The starting design is a 63-residue helical minibinder against an F420-non-reducing hydrogenase iron-sulfur subunit D domain-containing protein from Thermodesulfobacterium. Structures and effects alike are computational, so a prediction rather than an assay decides each outcome.

Target: MKGKTLMFVCRELGSEEEMKDREDIVLKTLDCAGDLTVFEVLKALEEGFQQVFVVGCKKGTCKSRIGNLRAEKRMATVRRYLGKWAEGYRLEMVYLNKEKGQTLLDQILKA

Starting design: SEEEREELRERLASRRGLSEEQAEVALNLFDALVEEGDGEIGEDEAMELIFNLMKAIVKQEEQ

This is the structural model for those sequences.
């Protein structure tokens, strides 16, 4: 994993303690993935994070379905506007299905 | 509006030293902030954030 990683995670999917032993990953909780704003993404990049993930539950398995779509669109918008400069960053929407035993770390490493 | 966008472009280029291409990226990001931020962030705060981000991006290009 190059550089620092920031994860925005729905409060129902995880907590900051999951990453307490890692200094290369910072986790921040949201009430819903849809609460993630473009400002928060850009602030993370300005602070020096090279990877930003937003973690939502799998589509069709939770009430935040619209929130996941909004988060995906916001991440895609930032990538698109950065254009060629987006190559220096990883801006990813990922999903966590706890029923399958998936962990937050597994999703980051897969990306 | 287009007039407001051009004024912001001039502020970014003249005050912050960005190239025209960099200023265009900054304006697009600013528009995204305004559209999705519902006007909560101040104009000066948004411009400072975007300028600092553009400086970080420029350092990446120097490599």
């Amino acid at each position: 994993m190059k550089g620092k990683t920031l994860m925005f995670v729905c409060r129902e999917l995880g907590s900051e303690e999951e990453m307490k032993d890692r200094e290369d990953i910072v986790l921040k909780t949201l009430d819903c993935a849809g609460d993630l704003t473009v400002f928060e993404v850009l602030k993370a990049l300005e602070e020096g994070f090279q990877q930003v993930f937003v973690v939502g539950c799998k589509k069709g398995t939770c009430k935040s379905r619209i929130g996941n779509l909004r988060a995906e669109k916001r991440m895609a918008t930032v990538r698109r506007y950065l254009g060629k400069w987006a190559e220096g960053y990883r801006l990813e929407m990922v999903y966590l299905n706890k029923e399958k035993g998936q962990t937050l770390l597994d999703q980051i490493l897969k990306a | 509006s287009e007039e407001e966008r051009e004024e912001l472009r001039e502020r970014l280029a003249s005050r912050r030293g960005l190239s025209e291409e960099q200023a265009e990226v900054a304006l697009n990001l600013f528009d995204a902030l305004v559209e999705e931020g519902d006007g909560e962030i101040g104009e000066d705060e948004a411009m400072e954030l975007i300028f600092n981000l553009m400086k970080a991006i420029v350092k990446q290009e120097e490599q």

The binder lays its second and third helices across a mostly helical face of the target. From helix 2, V25, N28, L29 and A32 line a patch formed by target Y81, L82 and W85, while L33 meets target V38, F39 and L42. From helix 3, L49, N52 and L53 cover the target between F39 and E46, and I57 and E61 reach target W85. Binder E21 and E36 form salt bridges with target K84 and R74, respectively.

Each mutant is compared with the parent, the best design up to that point.

## Q22E/E36S/E61R

The Q22E/E36S/E61R mutant looks like neither a better nor a worse binder than the parent in the prediction. S36 still touches target V38 but loses the salt bridge to R74. E22 and R61 stay against target W85, with R61 now hydrogen-bonding to the K84 backbone. The lost bridge may be dispensable, or offset by the other changes.

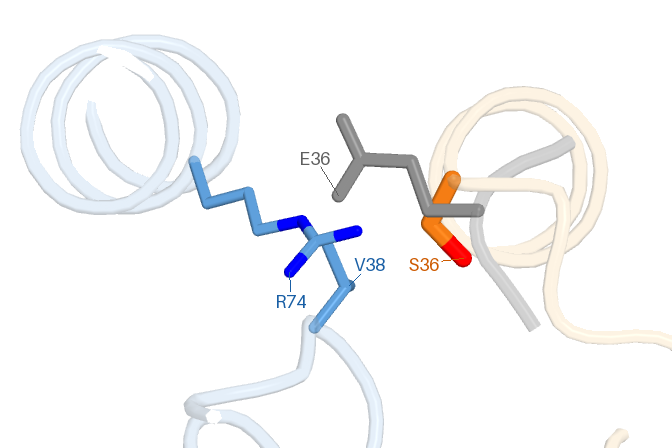
E36S near target V38 and R74, with the old side chain gray, the new one orange and target residues blue. Throughout, dashed lines are the polar contacts of just the one model drawn; a bond that most other predictions lack is treated as absent in the text.

## N28I/A56V/I57A

It would seem that N28I/A56V/I57A leaves predicted affinity lower. I28 keeps the contact with target Y81, and V56 only grazes target L45, E46 and Y89. A57 still meets target W85, but with much less side chain, and binder E61 stops packing there. Thinner coverage of that ring may be the cost.

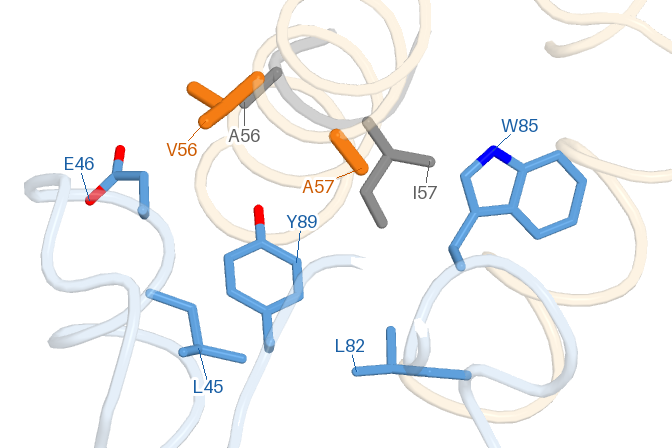
I57A and A56V beside target L45, E46, L82, W85 and Y89.

## A32S/E36P

Against the target, A32S/E36P makes for a worse modelled binder. S32 puts a polar hydroxyl beside target Y81, and P36 gives up target V38 and R74. Since serine at 36 is tolerated, the lost salt bridge is an unlikely sole cause. Proline may distort the end of helix 2.

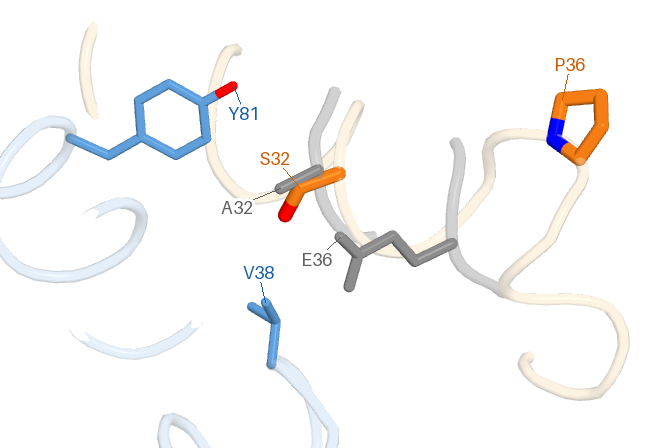
E36P and A32S near target V38 and Y81, with the old binder laid onto the new pose.

## N52S/A56L/E61K

The N52S/A56L/E61K mutant is predicted to bind about as well as the parent. S52 preserves the hydrogen bond to target E46, and L56 adds packing on that residue, while K61 largely lets go of target W85. Gain and loss may cancel.

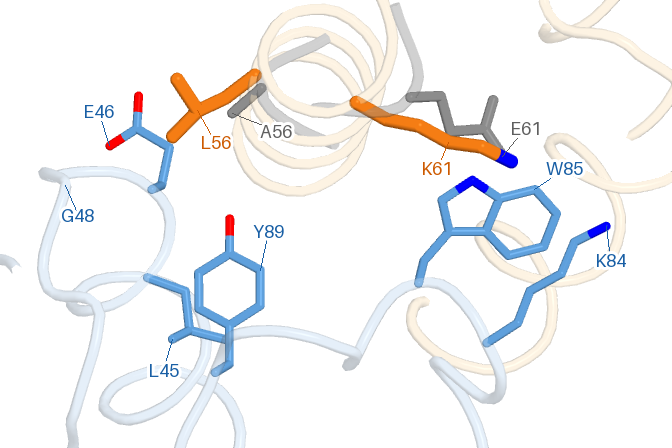
E61K and A56L with target L45, E46, G48, K84, W85 and Y89.

## L33K/E36I/E45F

L33K/E36I/E45F appears to lower computed affinity. The mutant has no reliable docked position, so its contacts cannot be read. One suspect is K33, which brings a charge to where leucine meets the nonpolar target residues V38, F39 and L42.

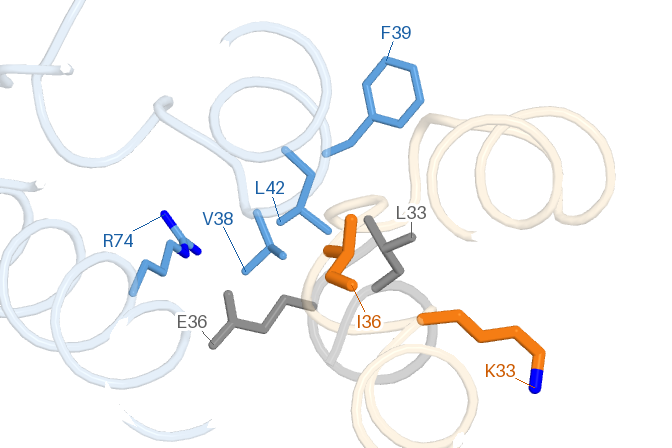
E36I and L33K laid onto the parent's pose, near target V38, F39, L42 and R74.

## L29Y/L49W/N52Y

L29Y/L49W/N52Y makes for a far worse predicted binder, with no settled placement on the target. In the parent, both leucines touch target L42, and N52 hydrogen-bonds to target E46. Three large rings may overcrowd this central region.

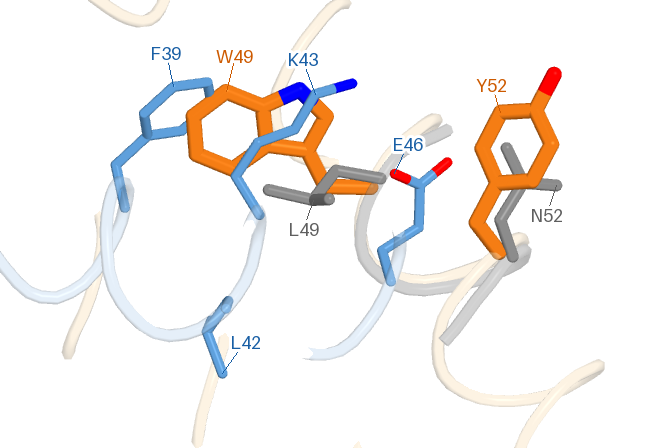
L49W and N52Y laid onto the parent's pose, near target F39, L42, K43 and E46.

## L29M/L33Q/E36Q

The modelled L29M/L33Q/E36Q mutant looks like a much worse binder than the parent, and how it docks is uncertain. Both of the helix 2 leucines on target L42 are replaced. Like lysine, glutamine at 33 probably suits that hydrophobic surface poorly.

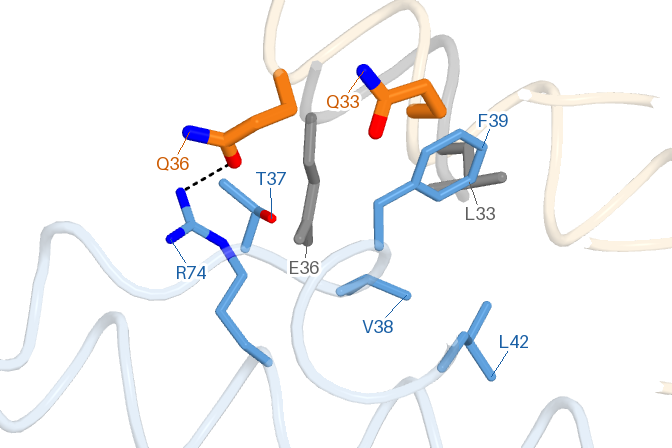
E36Q and L33Q with target T37, V38, F39, L42 and R74.

## E36I/L49E

It would seem that E36I/L49E leaves predicted affinity far lower, again without a dependable pose. Binder L49 lies against target F39, L42, K43 and E46. A glutamate there would bury charge against two nonpolar residues and might repel E46, despite the nearby lysine.

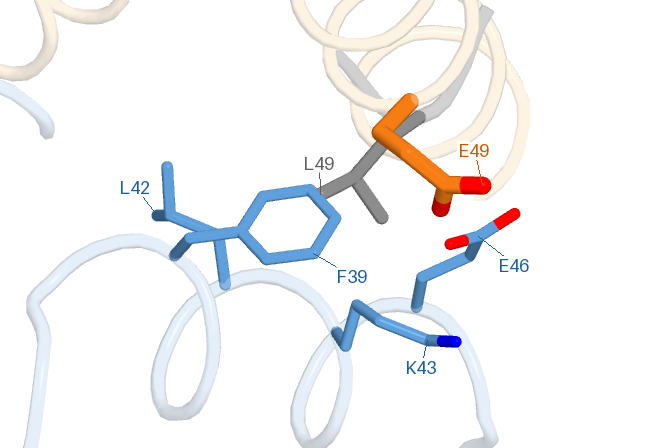
L49E among target F39, L42, K43 and E46.

## L49F/E61Y

Against the target, L49F/E61Y makes for a better predicted binder. F49 keeps leucine's partners, target F39, L42, K43 and E46, and offers them a broader face. Y61 trades the hydrogen bond to target W85 for packing on both K84 and W85. Binder Q60 also engages target Q50 and Y89, though binder L33 and I41 lose some packing. Either ring could supply the gain, and both are carried into the new parent.

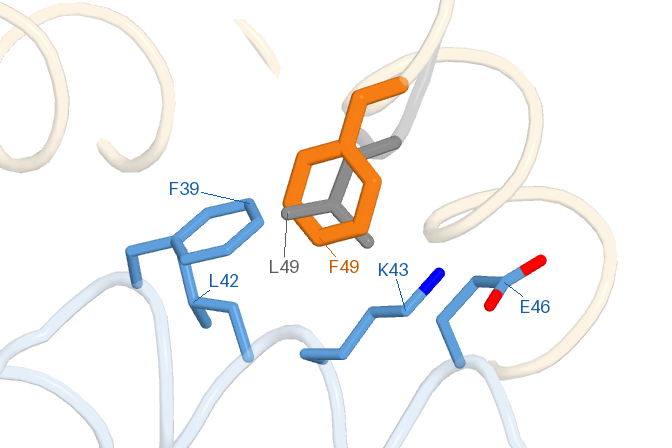
L49F against target F39, L42, K43 and E46.

## Q22W/L29V/I57M

In the prediction, Q22W/L29V/I57M looks like a worse binder than the parent. W22 stays on target W85, and M57 extends to target L82. The shorter V29 touches target L42 instead of Y81, and binder E36 loses its hydrogen bonds to the target backbone at V38 and F39. Helix 2 may be seated less well.

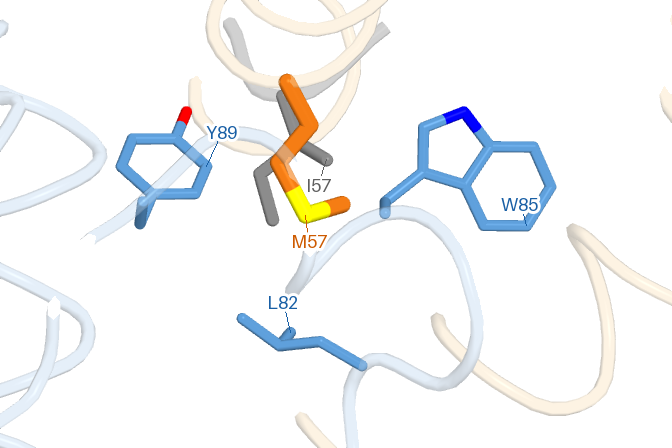
I57M beside target L82, W85 and Y89.

## L33I/F49A

L33I/F49A seems to leave modelled affinity lower. I33 keeps target F39 and adds L42, but A49 only brushes the surface that the phenyl ring covered. Binder Q60 also stops packing on target Q50 and Y89. An underfilled site at 49 is the likelier cause.

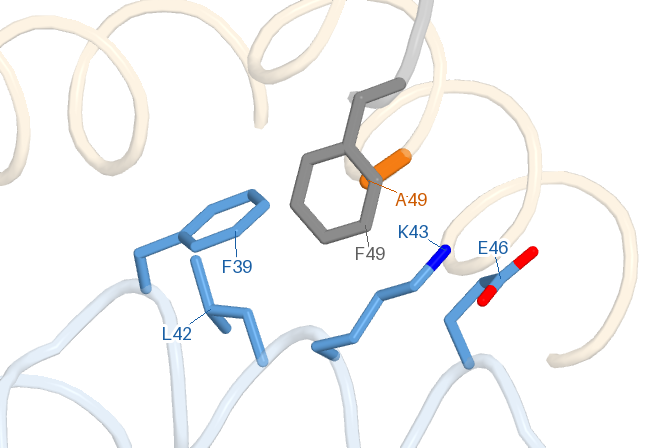
F49A facing target F39, L42, K43 and E46.

## Q22L/A32V/A56R

Q22L/A32V/A56R makes for a better computed binder. Where A56 hardly reaches the target, R56 lies along target E46 and G48 and hydrogen-bonds to the E46 backbone. V32 spans target V38 and Y81, and L22 gives target W85 a nonpolar neighbor. Any of these could contribute, and the gain comes despite the loss of binder E36's salt bridge. This mutant becomes the parent.

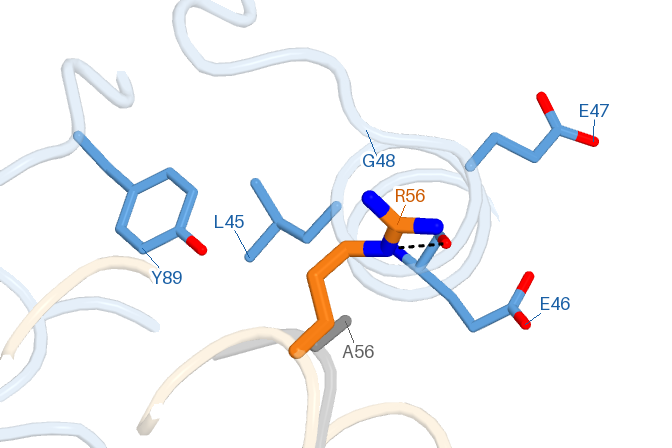
A56R near target L45, E46, E47, G48 and Y89.

## E4V/E43A/Q60F

The E4V/E43A/Q60F mutant is predicted to be a better binder than the parent. F60 gives up a hydrogen bond to target Q50 but packs across Q50, G88 and Y89, while binder Y61 gains hydrogen bonds to the target backbone at W85 and G88. Binder positions 4 and 43 make no lasting target contact before or after, so F60 is the plausible source, although it is not tested alone. All three mutations are kept.

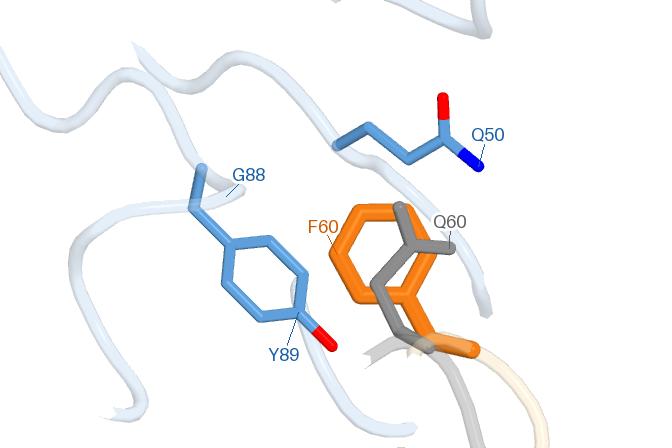
Q60F against target Q50, G88 and Y89.

## V25I/R56Y/I57L

It would seem that V25I/R56Y/I57L leaves computed affinity much lower. Y56 still touches target E46 but loses the backbone hydrogen bond and G48. I25 and L57 both leave target W85, gaining Y81 and Y89 respectively, and binder E21 stops packing on it too. Even conservative substitutions may uncover this tryptophan.

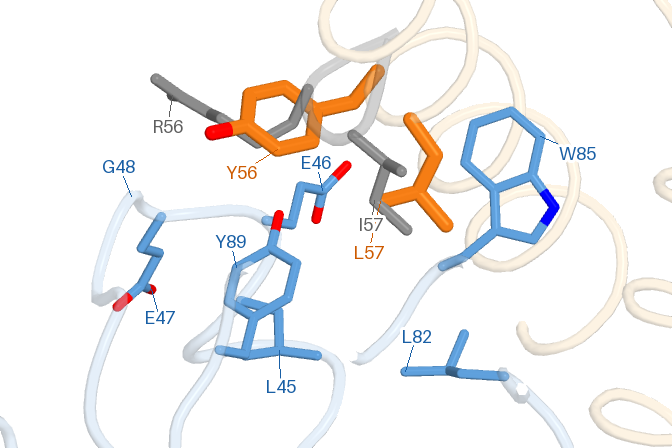
R56Y and I57L with target L45, E46, E47, G48, L82, W85 and Y89.

## E21T/E36L/F60W

Against the target, E21T/E36L/F60W makes for a far worse modelled binder, whose placement is unresolved. T21 cannot form the salt bridge to target K84, and W60 may be too large for the site beside target G88 and Y89. Binder E36 has little contact left to lose. The causes cannot be separated.

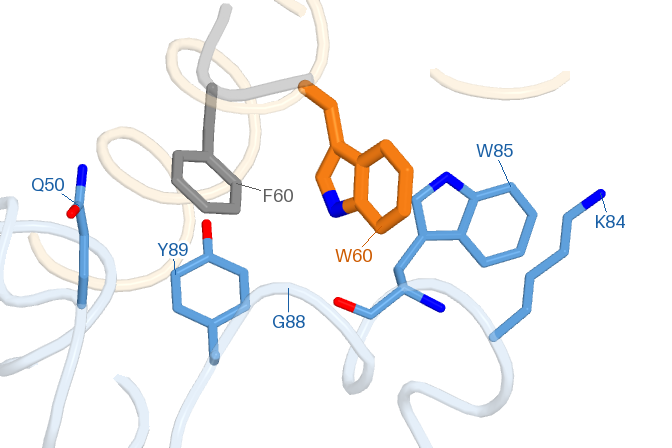
F60W laid onto the parent's pose, near target Q50, K84, W85, G88 and Y89.

## S19W/L33W/R56N

The S19W/L33W/R56N mutant looks like a far weaker binder than the parent in the prediction. W19 finds no stable partner, and W33 keeps target F39 but loses L42. N56 hydrogen-bonds to the target backbone at L45 and E46, yet lacks arginine's packing. Binder V25 and L29 come off target W85 and Y81, suggesting that the bulk at 33 shifts helix 2.

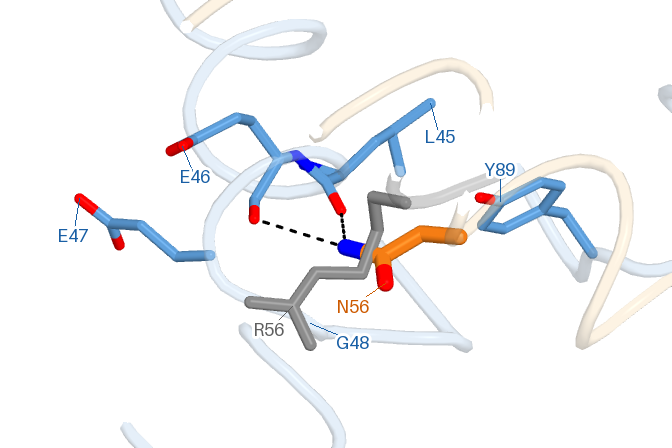
R56N near target L45, E46, E47, G48 and Y89.

## N28V/L33M/F49W

N28V/L33M/F49W appears to leave predicted affinity far lower. V28 and M33 keep their predecessors' contacts, but W49 no longer reaches target L42, and neither does binder L53. Binder F60 also loses target Y89. The larger ring may prop helix 3 away from the surface, consistent with the earlier mutant carrying W49.

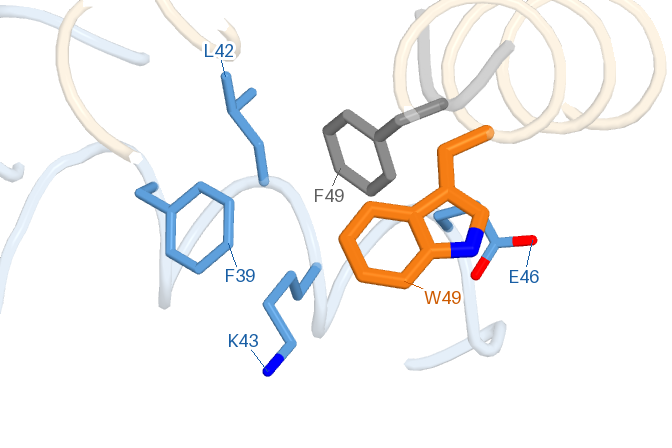
F49W beside target F39, L42, K43 and E46.

## N52Y/L53T/R56F

N52Y/L53T/R56F makes for a much worse computed binder, with no trustworthy pose. All three positions touch target E46 in the parent. Threonine is smaller and more polar than the leucine covering target L42 and L45, and phenylalanine cannot donate arginine's hydrogen bond. Either loss could matter, as could crowding by Y52.

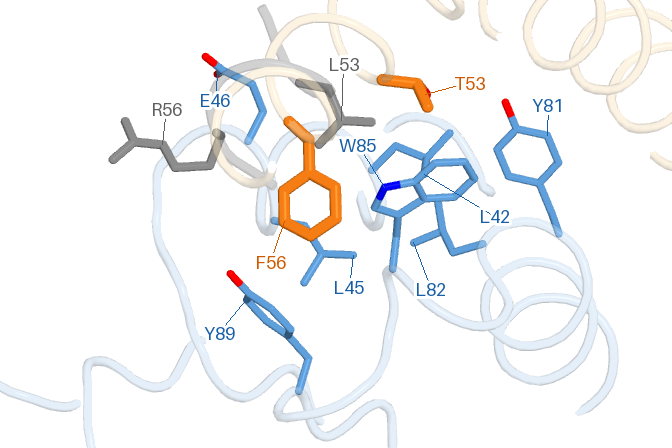
R56F and L53T with target L42, L45, E46, Y81, L82, W85 and Y89.

## What the target wants

The best design overall is E4V/Q22L/A32V/E43A/L49F/A56R/Q60F/E61Y. It is predicted to bind far better than the starting design, with a confidently modelled interface.

Final design: SEEVREELRERLASRRGLSEELAEVALNLFDVLVEEGDGEIGADEAMEFIFNLMKRIVKFYEQ

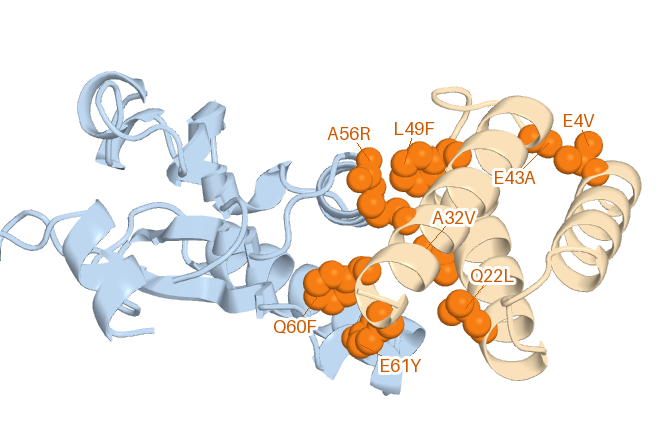
The final complex, with the target pale blue, the binder pale orange and side chains that differ from the start as orange spheres.

Because the mutations come in groups, preferences at single positions remain inferences. The predictions favor a closely fitted hydrophobic center, with binder L29, L33, F49 and L53 around target L42 and its neighbors F39 and L45. Phenylalanine or leucine suits position 49, and every mutant that replaces L29, L33 or L53 fares worse. Target Y81, L82 and W85 are best covered by aliphatic side chains, as in binder L22, V25, V32 and I57, with binder E21 pairing with target K84 at the rim.

Toward the end of helix 3, the predictions favor long or aromatic side chains. Arginine at 56 both packs on target E46 and hydrogen-bonds to its backbone, phenylalanine at 60 covers target Q50, G88 and Y89, and tyrosine at 61 sits against target W85 and G88. The salt bridge to target R74 appears expendable.

The changes to avoid, on these predictions, are charged or polar residues at binder positions 33, 49 and 53, tryptophan at 33, 49 or 60, aromatics at 52 or 56, alanine at 49 or 57, and proline at 36.